Side-chain substitutions in an antibody Fv modelled against a Bacteroidota HMA domain-containing protein

The starting design is an antibody Fv whose heavy chain (HC) and light chain (LC) sit across the strands, a helix and an acidic loop of an HMA domain-containing protein from Bacteroidota. All structures are models, and every binding outcome is a prediction drawn from the modelled interface rather than a measurement. Residues are numbered sequentially along each chain, not by an antibody scheme.

Target, possibly one domain of the full protein: MISIFKTNIQTGVELNKIAQHLNNLLSGATWSVDLTDSDKILRIDSSVDKIGDAVSLLTRYGFNCENLQNFYAPPVW

Starting design: VH: QVQLVQSGAEVKKPGASVKVSCKAFGYTFTGSRIHWVRQAPGQGLEWVGWIKPNDGKTNYAQKFQGRVTMTRDTSISTAYMELSRLRSDDTAVYYCARHNIRLNAFDIWGQGTMVTVSS VL: DIQMTQSPSSVSASVGDRVTIACRASESLFNNLNWYQQRPGKAPQLLIYATNRLGSGVPSRFSGSGSGTDFTLTINSLQPEDFATYYCQQSLYRQVTFGGGTKLEIK

HC Arg33 and HC Lys52 form salt bridges with target Asp34 and Asp37, respectively. HC Ile101 rests against target Ile4 and Ile41, and HC Arg102 against target Phe71. LC Phe30 covers Leu15, Asn16 and Ala19 of the target helix along with target Trp31, while LC Leu92 lies against target Leu15, Val33 and Leu35. LC Arg53 pairs with target Asp45. Each trial is compared with the baseline, the best design so far.

Trial 1, LC p.Asn52Gln in CDR-L2, is predicted to be harmless, scoring about level with the starting design. Both amides only graze target Thr30, so the extra methylene appears to bring nothing new within reach. The substitution is not kept.

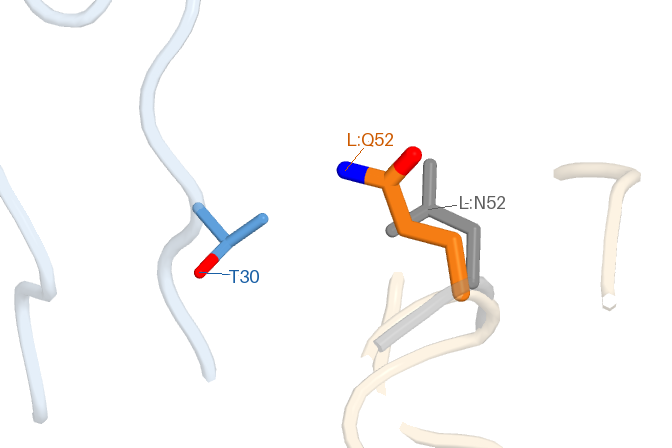
LC p.Asn52Gln is shown beside target Thr30, with the old side chain in gray, the new one in orange and the target in blue. In every panel, a dashed line is a polar contact in that particular model; the text follows the consensus of the predictions, so the two can differ.

Trial 2 combines HC p.Arg102His in CDR-H3 with LC p.Arg94Lys in CDR-L3, and predicted affinity decreases. In the baseline, HC Arg102 lies against target Phe71 and makes a backbone hydrogen bond to target Arg43, while LC Arg94 hardly reaches target Thr36. The variant cannot be placed reliably on the target, so its contacts are unknown and neither substitution can be singled out. Both are dropped.

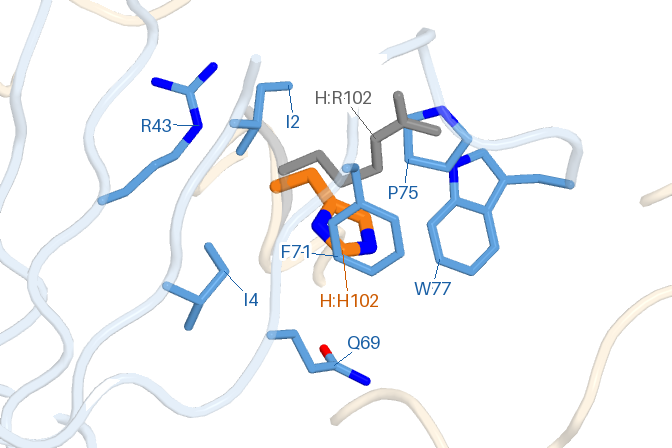
HC p.Arg102His is shown among target residues including Ile2, Arg43, Phe71 and Pro75.

In trial 3, HC p.His99Glu in CDR-H3 is predicted to be highly damaging. The histidine makes only marginal contact with target Asp34, and the glutamate variant yields no dependable arrangement of the complex. Repulsion between the new carboxylate and that aspartate is a plausible cause. The histidine stays.

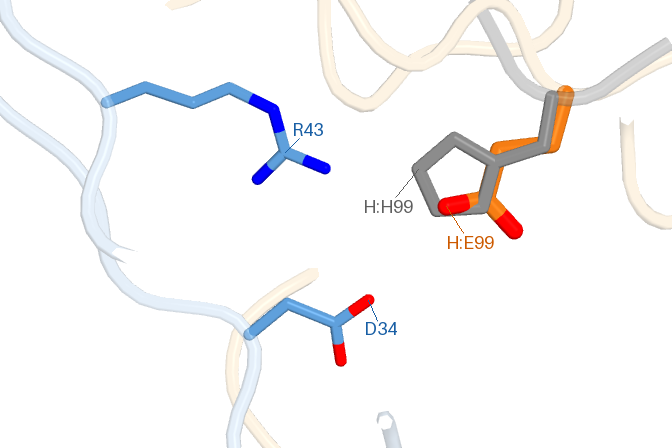
HC p.His99Glu is shown with target Asp34 and Arg43.

Trial 4, HC p.Asn104Gly in CDR-H3, is predicted to be advantageous. The asparagine brushes target Ser32, Val33, Asp34 and Arg43, whereas glycine keeps only the faint contact with Arg43. HC Arg33 gives up a hydrogen bond to target Thr36 but gains packing and a salt bridge with target Asp37, and HC Trp50 gains a hydrogen bond to the Thr36 backbone. Removing a loosely engaged side chain may let the HC settle against the acidic loop. This variant becomes the baseline.

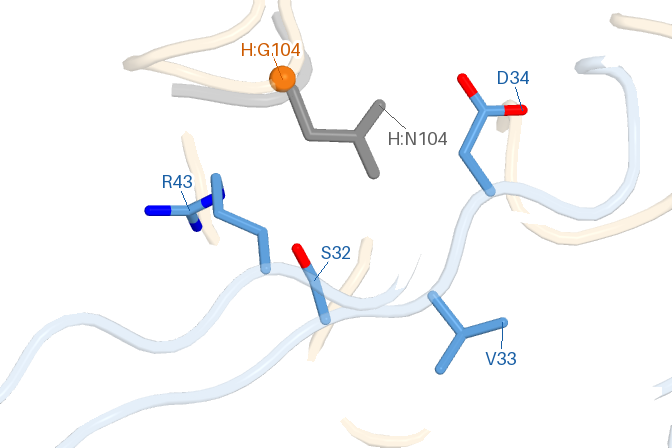
HC p.Asn104Gly is shown with target Ser32, Val33, Asp34 and Arg43.

Trial 5 pairs HC p.Arg33Ile in CDR-H1 with HC p.Ile101Asp in CDR-H3 and scores far below the baseline. Beforehand, HC Arg33 bridges target Asp34 and Asp37, and HC Ile101 sits against target Ile4, Ile41 and Phe71. No trustworthy model of the new contacts emerges. Losing the charge pairing and placing a carboxylate on a hydrophobic patch could each be costly, but the trial does not separate them. Neither substitution is kept.

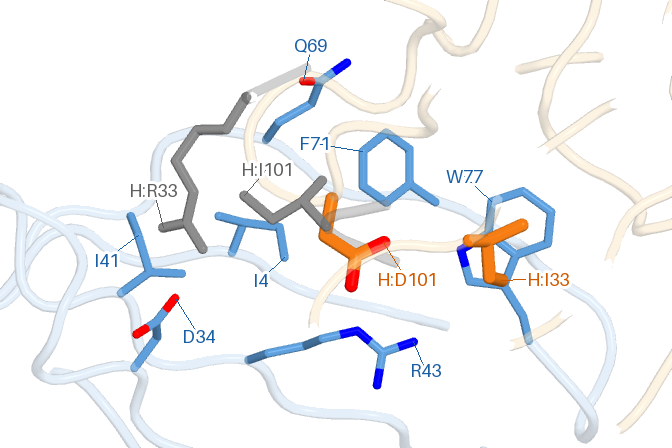
HC p.Ile101Asp and HC p.Arg33Ile are shown with target residues including Ile4, Asp34, Ile41 and Phe71.

Trial 6 introduces LC p.Phe30Tyr in CDR-L1 and LC p.Arg53Lys in CDR-L2, and predicted affinity increases. Tyrosine preserves the ring's packing against target Leu15, Ala19 and Trp31, and forms a hydrogen bond with target Asn16 where phenylalanine only packs. LC Arg53 by now merely skims target Thr30, whereas lysine lies against it and forms a salt bridge with target Asp45. Either polar contact could account for the gain, and both substitutions are carried forward.

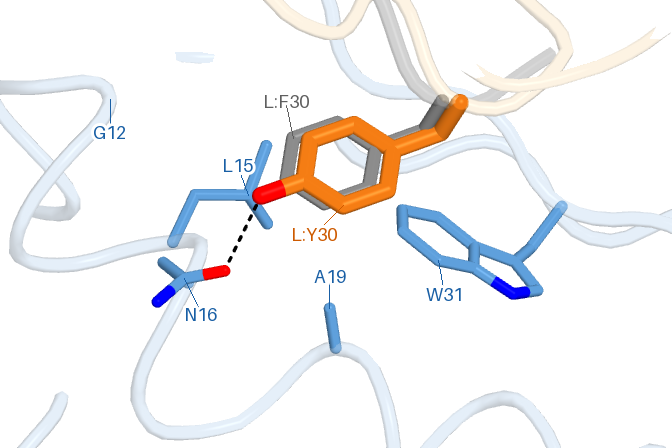
LC p.Phe30Tyr is shown with target Gly12, Leu15, Asn16, Ala19 and Trp31.

In trial 7, LC p.Ser91Gly in CDR-L3 is predicted to be tolerated, with essentially no change. Both residues make only glancing contact with the target from Val33 to Thr36. Hydrogen bonds appear from HC Trp50 to target Thr36 and from the HC Ile101 backbone to target Arg43, but they bring no computed advantage. The baseline keeps serine.

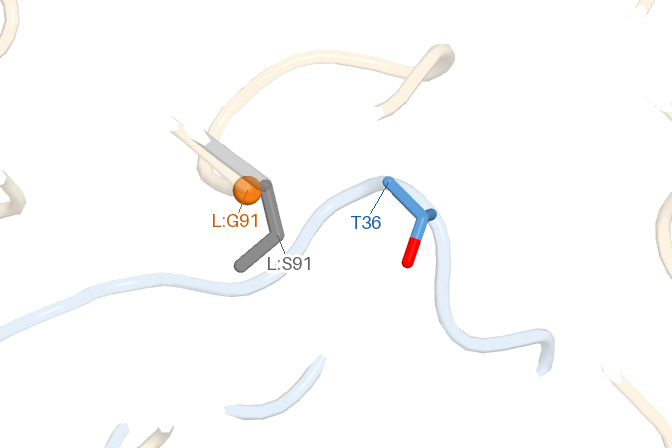
LC p.Ser91Gly is shown beside target Thr36.

Trial 8, LC p.Tyr30Leu in CDR-L1, is predicted to be harmful. Leucine still meets target Leu15 and Trp31 but loses the packing against target Ala19 and the hydrogen bond to target Asn16. A shorter, wholly nonpolar side chain seems to cover too little of the helix. Tyrosine is retained.

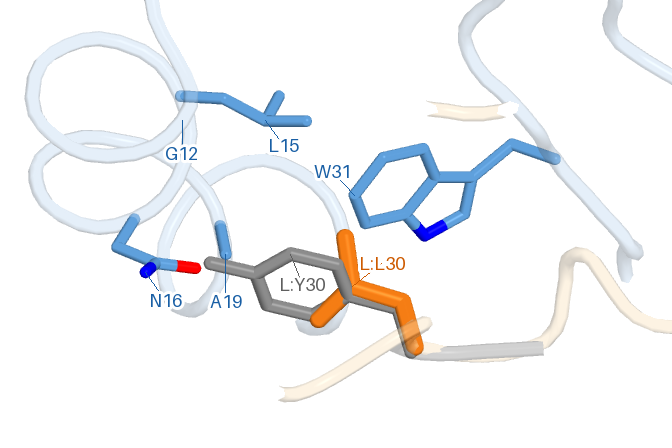
LC p.Tyr30Leu is shown with target Gly12, Leu15, Asn16, Ala19 and Trp31.

Trial 9 joins HC p.Arg33His in CDR-H1 with LC p.Gln95Thr in CDR-L3, and predicted affinity decreases sharply. Histidine loses the salt bridges to target Asp34 and Asp37 and scarcely reaches the latter. HC Lys52 also lets go of target Asp37 and Ser38, and HC Asn59 of the target Thr36 backbone. LC position 95 grazes Thr36 with either side chain. The contacts point toward the shorter, mostly neutral histidine, although its effect is not isolated. The baseline stands.

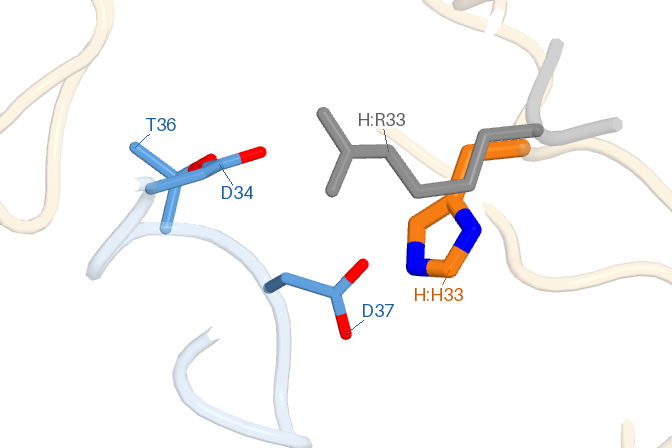
HC p.Arg33His is shown with target Asp34, Thr36 and Asp37.

In trial 10, LC p.Leu33Val in CDR-L1 scores about level with the baseline. Neither residue has a persistent contact with the target, which fits a neutral outcome, though HC Ile101 does lose its packing against target Ile41. The substitution is not adopted.

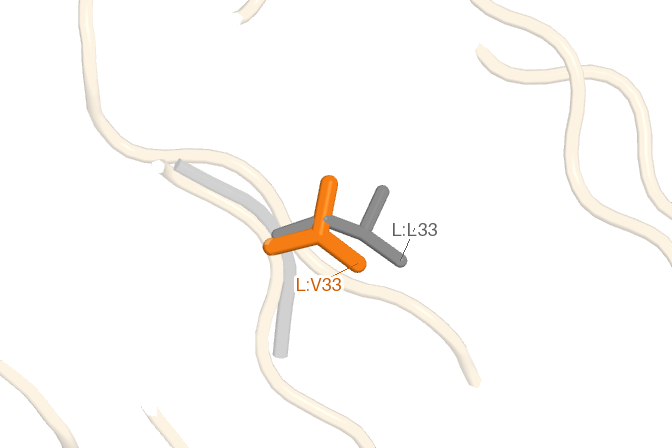
LC p.Leu33Val is shown with no target residue near enough to be drawn.

Trial 11, LC p.Arg94Pro in CDR-L3, is predicted to be helpful. The arginine holds a positive charge near target Lys40, whereas proline nestles against target Leu35 and makes a backbone hydrogen bond to target Thr36. That threonine also gains hydrogen bonds from HC Trp50 and HC Asn59 and packing from LC Val96, while LC Tyr93 loses its contacts with target Gly12 and Thr36. Relief of repulsion and a stiffer loop that fits the target may both contribute. Proline enters the baseline.

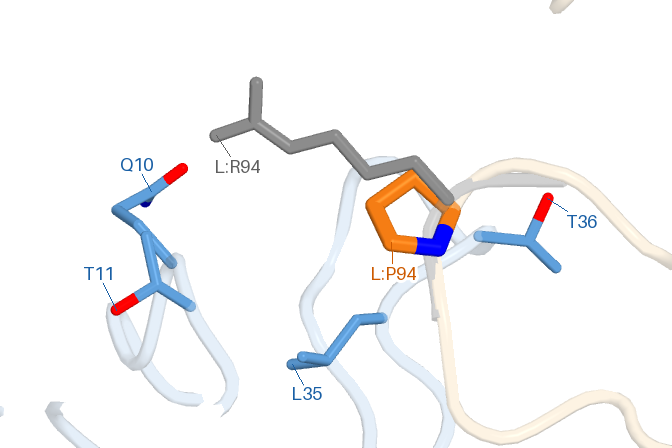
LC p.Arg94Pro is shown with target Gln10, Thr11, Leu35 and Thr36.

Trial 12, HC p.Arg33Asn in CDR-H1, is predicted to be severely damaging. Asparagine offers a hydrogen bond to target Asp37 in place of salt bridges to both Asp34 and Asp37. Hydrogen bonds from HC Trp50 and HC Asn59 to target Thr36, and from HC Lys52 to target Ser38, also disappear. Because this substitution comes alone, it shows that the modelled interface depends on the arginine, probably because it holds the acidic loop where CDR-H2 can engage it. Arginine stays.

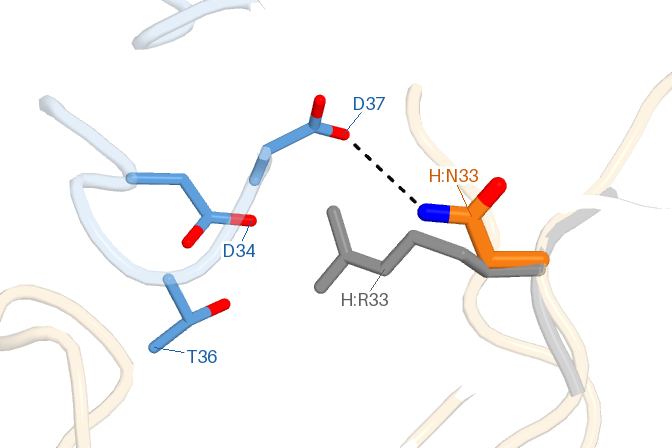
HC p.Arg33Asn is shown with target Asp34, Thr36 and Asp37.

Trial 13 couples HC p.Arg33Lys in CDR-H1 with HC p.Arg102Pro in CDR-H3 and scores far below the baseline. Lysine keeps the salt bridges to target Asp34 and Asp37. Proline keeps the contacts with target Ile2, Phe71 and Arg43 but loses those with Pro75 and the Ala73 backbone. Target Thr36 loses hydrogen bonds with HC Asn59 and LC Pro94, and HC Ile101 leaves target Ile41. The loss cannot be apportioned, but preserving the charge pairs does not prevent it. Both substitutions are dropped.

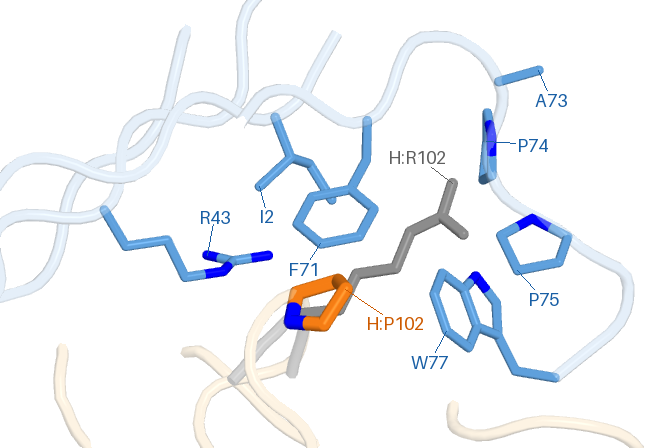
HC p.Arg102Pro is shown with target residues including Ile2, Arg43, Phe71, Ala73 and Pro75.

With LC p.Pro94Tyr in CDR-L3, trial 14 scores below the baseline. Tyrosine reaches the backbone of target Gln10 with a hydrogen bond but gives up proline's contacts with target Leu35 and Thr36. HC Trp50, HC Asn59 and LC Val96 also lose contacts with Thr36. Since tyrosine is likewise uncharged, proline's shape appears to matter in its own right, and proline is retained.

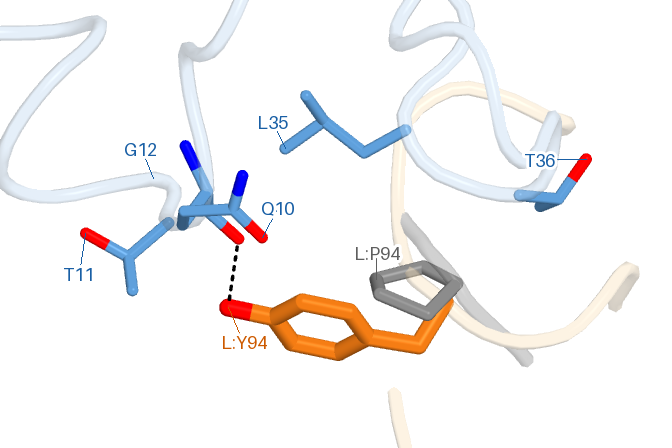
LC p.Pro94Tyr is shown with target Gln10, Thr11, Gly12, Leu35 and Thr36.

Trial 15 applies LC p.Ser91Gly in CDR-L3 to the current baseline, and predicted affinity increases. Serine and glycine both lightly touch target Val33 and Asp34, and HC Arg102 loses its packing against target Ile2, so the contacts do not explain the gain. The same substitution is neutral in trial 7, where the only sequence difference is arginine at LC position 94, which suggests that glycine may help the loop accommodate the nearby proline. It is carried forward.

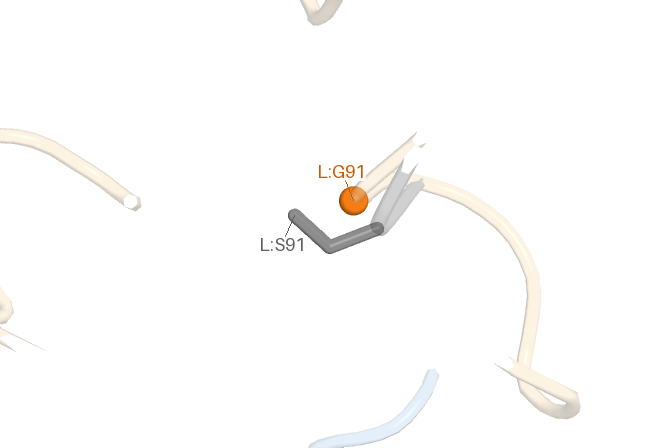
LC p.Ser91Gly is shown with no target residue near enough to be drawn.

The best design overall comes from trial 15 and carries HC p.Asn104Gly together with LC p.Phe30Tyr, p.Arg53Lys, p.Ser91Gly and p.Arg94Pro. It scores far above the starting design, and its interface is modelled with confidence.

Final design: VH: QVQLVQSGAEVKKPGASVKVSCKAFGYTFTGSRIHWVRQAPGQGLEWVGWIKPNDGKTNYAQKFQGRVTMTRDTSISTAYMELSRLRSDDTAVYYCARHNIRLGAFDIWGQGTMVTVSS VL: DIQMTQSPSSVSASVGDRVTIACRASESLYNNLNWYQQRPGKAPQLLIYATNKLGSGVPSRFSGSGSGTDFTLTINSLQPEDFATYYCQQGLYPQVTFGGGTKLEIK

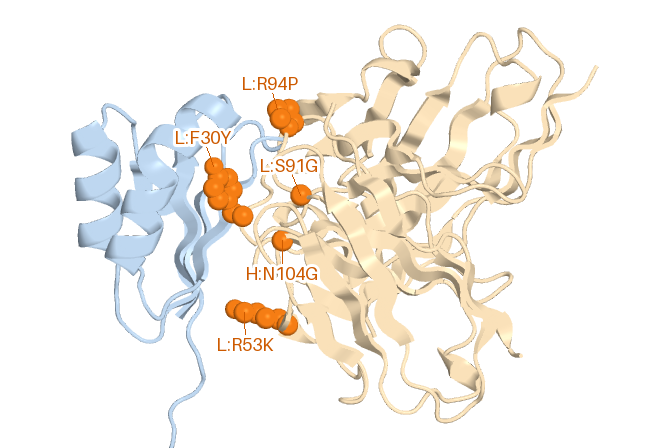
The final complex is shown with the target in pale blue, the binder in pale orange and the side chains that differ from the start as orange spheres.

Against this target, the predictions favor positive charge facing the acidic loop: above all arginine at HC 33, against target Asp34 and Asp37, accompanied by HC Lys52 against target Asp37 and Asp39. Target Thr36 takes hydrogen bonds from HC Trp50 and HC Asn59 and packing from LC Val96, and proline at LC 94 suits the same stretch. Nonpolar HC Ile101 and LC Leu92 cover the hydrophobic patches, HC Arg102 lies against target Phe71, and LC Asn31 and Asn32 bond to the target backbone at Trp31 and Val33. An aromatic ring with a hydroxyl at LC 30 and lysine at LC 53 are favored as a pair. Glycine is preferred at HC 104, and at LC 91 once the proline is present. The predictions disfavor replacing HC Arg33, an acid at HC 99, leucine at LC 30, and arginine or tyrosine at LC 94. An acid at HC 101 and replacement of HC Arg102 also look unfavorable, though only on the evidence of paired substitutions.